The surface this nanobody covers is a patchwork: a short acidic stretch of strand, several neighbouring loops, and parts of two helices. It belongs to our target, a STAS/SEC14 domain-containing protein from Gammaproteobacteria.

Here is the target: MTTTKDRRHGSYKIEVNNQTITVRFYGSWSKETSEKMCKAFMQEVTAISNKPWACIIDLTEWELGVPEAWAPIAETNRWCAKNNQVFEAVVCTMSIQKFILKALQQELPNTESEFFASESQAINWLAEKGFILS

And here is the starting nanobody: QVQLQESGGGLVQAGGSLRLSCAASGITISNKMMAWYRQTPGKQRERIAIILNTGNAYYVDSVKGRFTISRDDAKNTMYLQMNSLIPEDTAVYYCNLFFKEGGEQHKFWGRGTQVTVSS

In silico complex, binder last:
Amino acid sequence: MTTTKDRRHGSYKIEVNNQTITVRFYGSWSKETSEKMCKAFMQEVTAISNKPWACIIDLTEWELGVPEAWAPIAETNRWCAKNNQVFEAVVCTMSIQKFILKALQQELPNTESEFFASESQAINWLAEKGFILS
Amino acid sequence: QVQLQESGGGLVQAGGSLRLSCAASGITISNKMMAWYRQTPGKQRERIAIILNTGNAYYVDSVKGRFTISRDDAKNTMYLQMNSLIPEDTAVYYCNLFFKEGGEQHKFWGRGTQVTVSS
Repeated sequence: MTTTKDRRHGSYKIEVNNQTITVRFYGSWSKETSEKMCKAFMQEVTAISNKPWACIIDLTEWELGVPEAWAPIAETNRWCAKNNQVFEAVVCTMSIQKFILKALQQELPNTESEFFASESQAINWLAEKGFILS
Repeated sequence: QVQLQESGGGLVQAGGSLRLSCAASGITISNKMMAWYRQTPGKQRERIAIILNTGNAYYVDSVKGRFTISRDDAKNTMYLQMNSLIPEDTAVYYCNLFFKEGGEQHKFWGRGTQVTVSS
């Protein structure tokens, strides 16, 4: 599990469970926070990326960020698209969060994405897709 | 108009085999992600096999080693070879096609075909 606690620039948590990686966004993101998250994400996902894998993105405590924060995520998505990401479940509470994530999903041409109001709905959806948490 | 039509279901004795087909019309299946799902009464539909746009196939543990997903691009048809069938394999089997085009997700489902495995 990888975290940062810098409240002024936002923070994140990353965890891997079987073939599912969960990324939690907190606070308002700077470019630096986005870059650190993407680096930590890449370090974690490499171990599962040789088989189909799924991602849960928890935006329930995310307060957006500066526009410069999107580019590192878009670049990371381009790698994910070439490296067996099949599903993305996004948990969000605001339409602007959804709008930003849909724009970033343009880089995921082979990944099925859905939006959910809760993590339990996301988990249930992935379980139907064969991605079970233990 | 895209349509998926499953066939090959039916009644079979435990230990037997069936081959399901999913014929696509209105779209070519090459380089698209396709999957087989199954559903038993009272349960959520579950994906049991997937073939990626790269052609690589993956399975859930409950069918691994017994079922084989494949596709024939020339016939525009996906298959599920089911061997060593057990009563727990009794379900309606659905084919699924997924791809993105122009930034939009496209998901298509067949109507399903019943497989019944008797002891």

Every structure and outcome we discuss is computed, so however reasonable an effect on binding looks, it remains a prediction. Residues are numbered sequentially along each chain, without an antibody numbering scheme. Mutations are always in the binder, and each design is compared with the best so far, which I call the parent.

We begin with F98K in CDR3, where the binder's Phe98 lies against the target's Asn110, Thr111 and Glu112. This design ranks far worse, and no reliable binding pose emerges. Lysine might seem a natural partner for the glutamate, but a flexible, charged chain probably cannot replace the ring's broad packing surface.

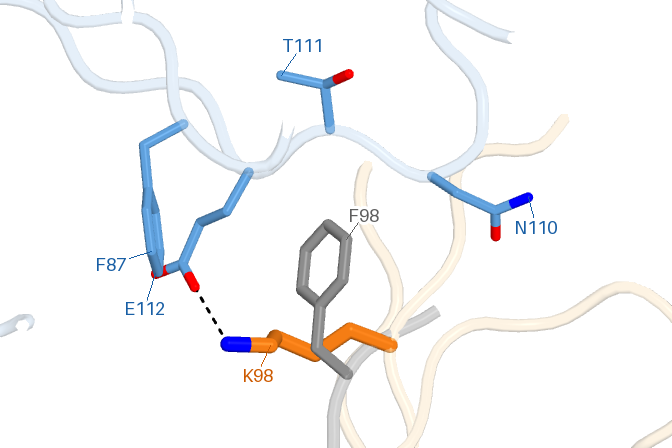
F98K is shown near target Phe87, Asn110, Thr111 and Glu112, with the old side chain gray, the new one orange and the target's residues blue. In every panel, a dashed line is a polar contact in that particular model; a bond that most other predictions lack is treated as absent in the text.

The next design combines Y58F, G103L and Q105A. In CDR2, Tyr58 rests on target Lys51 and Pro52. In CDR3, Gly103 grazes target Gln106, while the binder's Gln105 lies against target Ser113 and hydrogen-bonds to its backbone. The combination is far inferior by the score and cannot be placed on the target with confidence. Alanine's side chain cannot make that hydrogen bond, but any of the three mutations could be responsible.

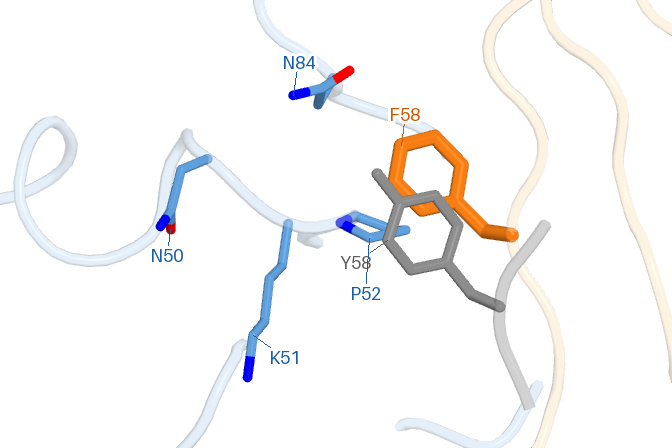
Y58F is shown with target Asn50, Lys51, Pro52 and Asn84.

Now take G103N alone, at the glycine that just brushes target Gln106. It ranks better and becomes the parent. Asn103 packs against Gln106 and hydrogen-bonds to the backbone of target Lys102, although the binder's Lys100 stops packing on target Leu108. A small polar side chain seems to bridge a gap to this helix.

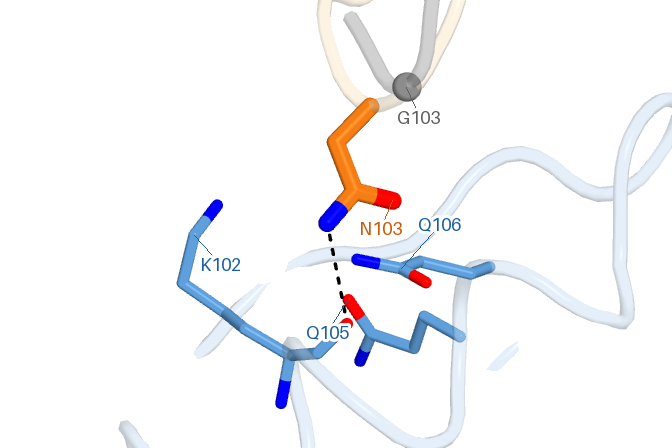
G103N is shown with target Lys102, Gln105 and Gln106.

With Y58N we replace the ring that covers target Lys51 and Pro52. The design is inferior by the score. Asn58 holds only Pro52, and new packing by the binder's Ile50 and Leu52 around target Val86 does not compensate. A ring probably suits the flat proline and the hydrocarbon stem of the lysine more than a short amide does.

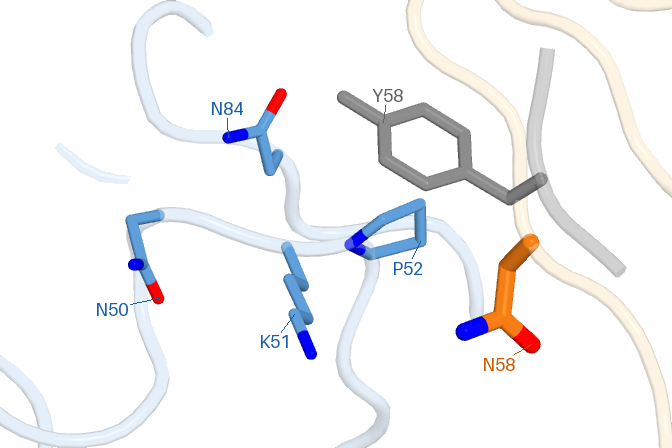
Y58N is shown with target Asn50, Lys51, Pro52 and Asn84.

Over in CDR1 comes M33R, at a methionine that in this parent only skims target Asn110. The result is superior by the score, and we carry it forward. Arg33 hydrogen-bonds to the backbones of target Val86 and Asn110, packs against Phe87 and forms a salt bridge with Glu112. The binder's Asn53 gives up its hydrogen bond to Asn110, but arginine's reach, charge and multiple donors apparently outweigh that.

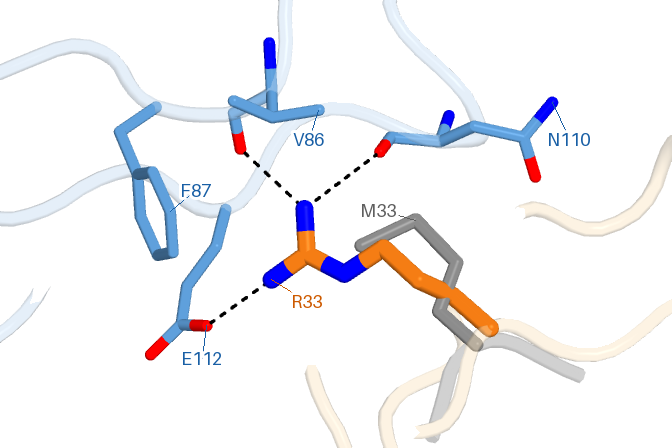
M33R is shown with target Val86, Phe87, Asn110 and Glu112.

Next come I29F, R33E and N103G together. Ile29 has no lasting contact with the target, Arg33 makes the network we just saw, and Asn103 leans on target Gln106. This design ranks far worse. Phe29 finds no steady partner, Glu33 hardly reaches target Val86 and Asn110, and Gly103 only grazes Gln106. Reversing the charge near target Glu112 is a likely cause, though it is not tested separately.

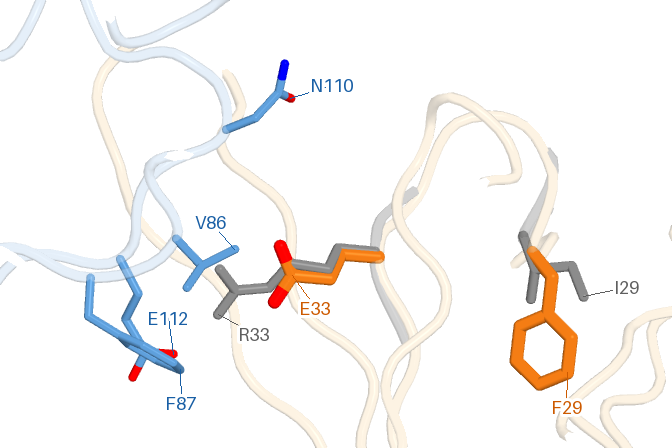
R33E and I29F are shown with target Val86, Phe87, Asn110 and Glu112.

Another design brings I29L, T54S and Y58F. Neither Ile29 nor Thr54 touches the target consistently, and Tyr58 now sits on target Pro52 alone. By the score this one is superior, so all three mutations enter the parent. Leu29 and Ser54 still make no steady contact, while Phe58 spreads across target Lys51, Pro52 and Asn84. The binder's Arg33, Leu52 and Asn53 gain contacts with target Asn110, although Arg33 leaves target Phe87 and framework Tyr37 leaves target Lys129. Dropping the hydroxyl may let the ring settle more fully, but the credit belongs to the set. Evidently Y58F, which we met in an earlier combination, can be tolerated.

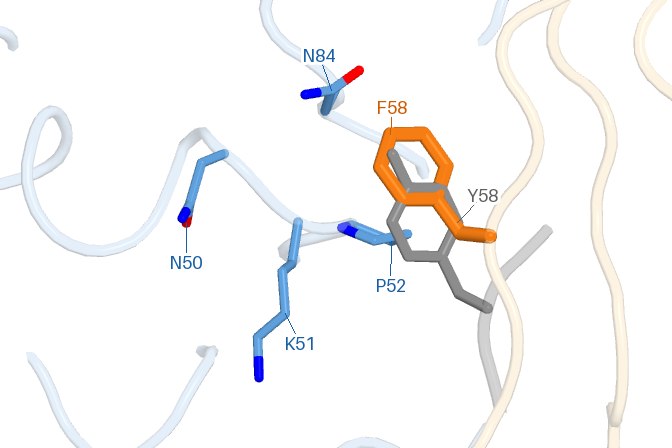
Y58F is shown with target Asn50, Lys51, Pro52 and Asn84.

Q105N shortens the binder's glutamine, which packs against target Ser113 and bonds to its backbone. It ranks far worse. Asn105 keeps that bond and adds one to target Glu114, but loses the packing. The binder's Lys100 shifts toward target Pro109 and Ser113, and its Leu52 and Asn53 lose contacts with target Asn110. Perhaps the shorter side chain reaches the strand only by pulling the binder out of position.

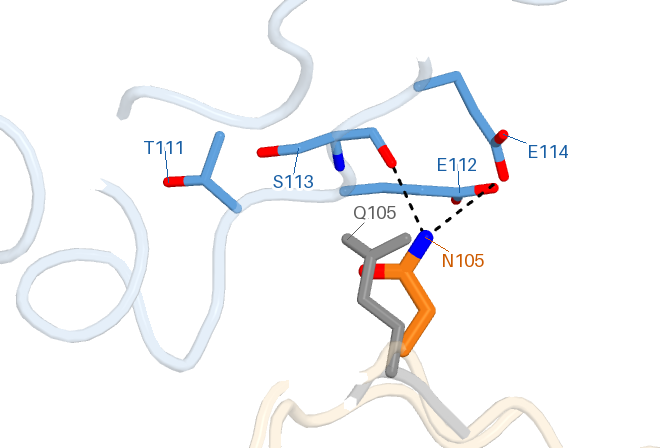
Q105N is shown with target Thr111, Glu112, Ser113 and Glu114.

What about R33H? The parent's arginine bonds to the backbones of target Val86 and Asn110 and pairs with Glu112. The histidine design is far inferior by the score. His33 keeps only the contacts with Asn110, the CDR2 hold on that residue loosens, and the binder's Lys64 comes near the like-charged target Lys51. Histidine is shorter and mostly neutral, so it probably cannot span the site.

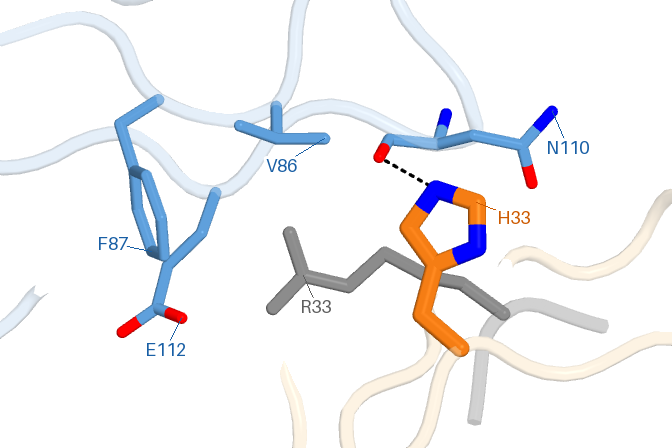
R33H is shown with target Val86, Phe87, Asn110 and Glu112.

Now consider N31G, N103G and Q105N. In the binder, Asn31 has no regular partner, Asn103 rests on target Gln106, and Gln105 holds target Ser113. The design ranks worse. Gly31 brushes target Asn110, Gly103 makes a backbone hydrogen bond to target Lys102, and Asn105 again bonds to Ser113 and Glu114 as CDR2 loses contacts with Asn110. The drop is smaller than with Q105N alone, so the glycines may ease the adjustment.

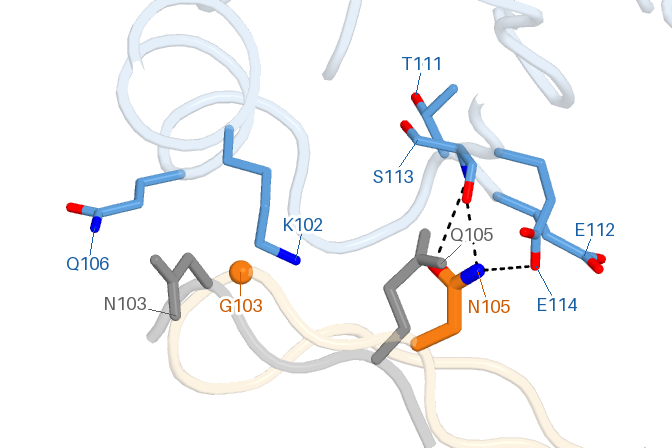
Q105N and N103G are shown with target Lys102, Gln106, Thr111, Glu112, Ser113 and Glu114.

R33G, L52F and F58Y then alter Arg33, with its backbone bonds and salt bridge, Leu52, which touches target Asn84 and Asn110, and Phe58, on target Lys51, Pro52 and Asn84. Together they are far inferior by the score, with no dependable pose. Losing the arginine is a plausible reason, but we cannot separate it from the CDR2 changes.

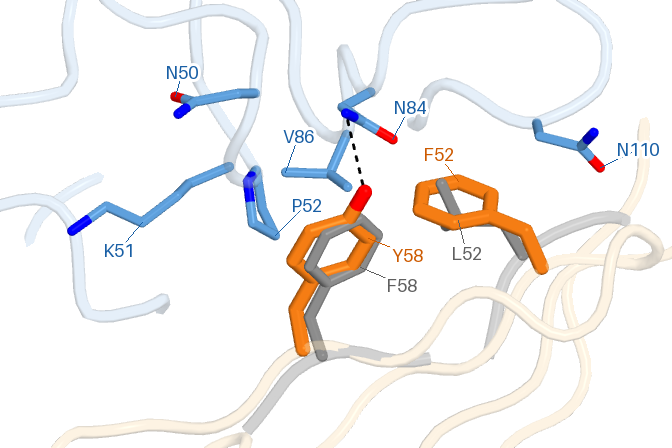
F58Y and L52F are shown with target Asn50, Lys51, Pro52, Asn84, Val86 and Asn110.

F58L on its own exchanges the ring over target Lys51, Pro52 and Asn84 for a branched chain. It ranks far worse. Leu58 retains Pro52 and Asn84 but misses Lys51, as asparagine did. That suggests aromatic shape matters here beyond simple hydrophobicity, though one lost contact hardly explains so large a fall.

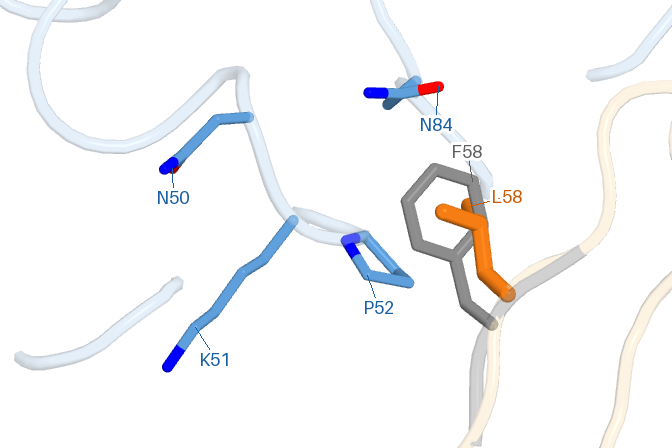
F58L is shown with target Asn50, Lys51, Pro52 and Asn84.

F98Y adds a hydroxyl to the ring lying on target Asn110, Thr111 and Glu112. By the score, the design is far inferior. Tyr98 gains a hydrogen bond to the Thr111 backbone but slips off Asn110. The binder's Asn53 also loses its backbone bond to Asn110, and its Lys100 stops packing on target Leu108. Taken with the lysine result, this suggests the spot prefers a wholly nonpolar ring.

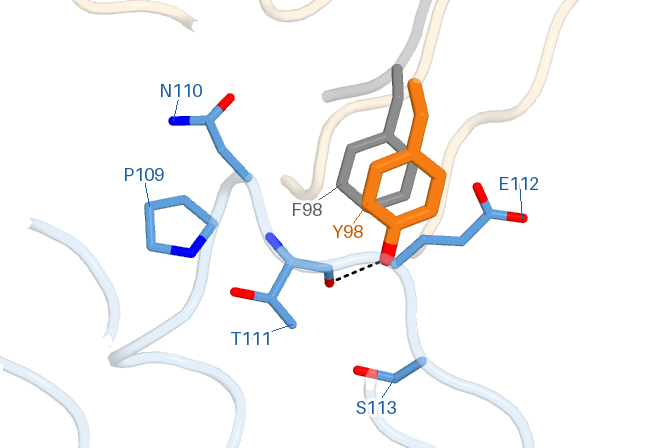
F98Y is shown with target Pro109, Asn110, Thr111, Glu112 and Ser113.

With R33T, we return to the arginine linking target Val86, Asn110 and Glu112. This design ranks far worse. Thr33 makes no sustained contact, the binder's Leu52 and Asn53 lose contacts with Asn110, and Phe58 leaves target Asn84. Threonine is presumably too short, and it has no charge to offer the glutamate.

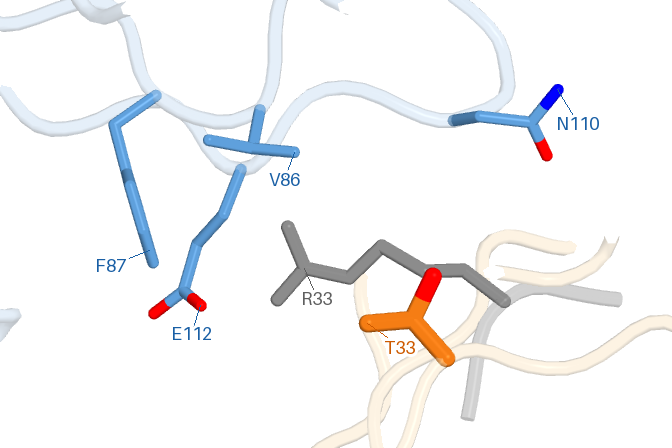
R33T is shown with target Val86, Phe87, Asn110 and Glu112.

L52W enlarges the CDR2 leucine that rests against target Asn84 and Asn110. It is far inferior by the score. Trp52 keeps both partners and adds target Gln85 and Val86, but its neighbour Asn53 loses all its contacts with Asn110. The bulky ring probably buys its extra packing by displacing that polar anchor.

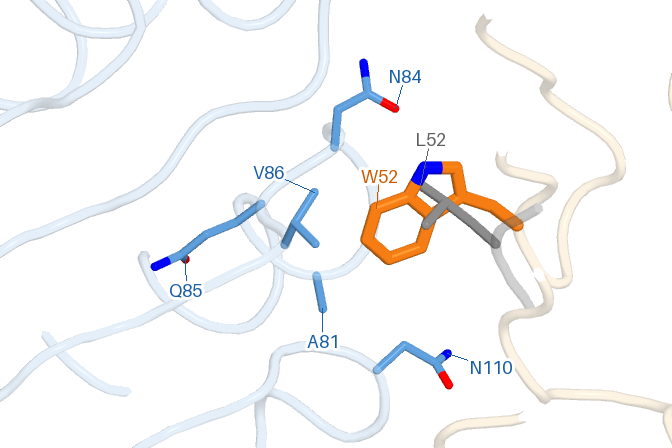
L52W is shown with target Ala81, Asn84, Gln85, Val86 and Asn110.

The best design overall therefore carries I29L, M33R, T54S, Y58F and G103N. It ranks far better than the starting nanobody, and its interface is predicted with confidence.

Its sequence is: QVQLQESGGGLVQAGGSLRLSCAASGITLSNKRMAWYRQTPGKQRERIAIILNSGNAFYVDSVKGRFTISRDDAKNTMYLQMNSLIPEDTAVYYCNLFFKEGNEQHKFWGRGTQVTVSS

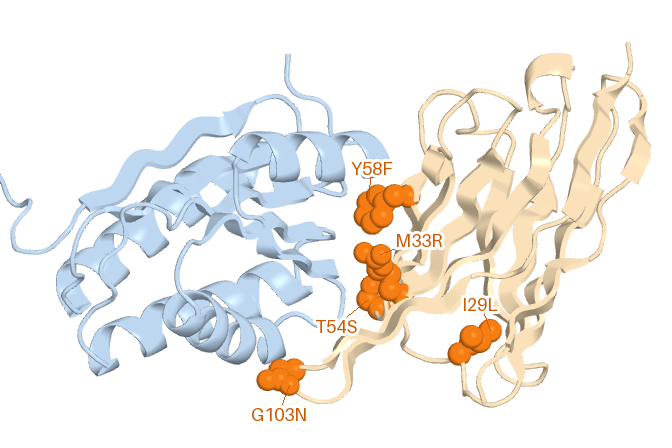
The whole final complex is shown with the target pale blue, the binder pale orange and the side chains that differ from the start as orange spheres.

So what does this target want from a binder? The predictions favor a close hold on target Asn110 and the acidic strand that follows it. At binder position 33 they favor arginine, long and positive enough to join the Val86 and Asn110 backbones to Glu112. They favor phenylalanine at 98 against that same stretch, and an aromatic ring at 58 over target Lys51 and Pro52, with phenylalanine in the best design. Leucine at 52 leaves room for the binder's Asn53 to bond to Asn110, asparagine at 103 reaches target Gln106, and glutamine at 105 has the length to lie on target Ser113.

Three more binder residues contribute in the model but are never varied: Lys100 bonds to the target backbone around Leu108 and Thr111, Lys107 pairs with target Glu112 and Glu114, and framework Arg47 bonds to the backbone of target Lys129.

The predictions disfavor short or acidic side chains at binder position 33, polar or charged groups at 98, loss of the ring at 58, tryptophan at 52 and shortening at 105. Above all, they disfavor gaining a local contact at the expense of the network around target Asn110.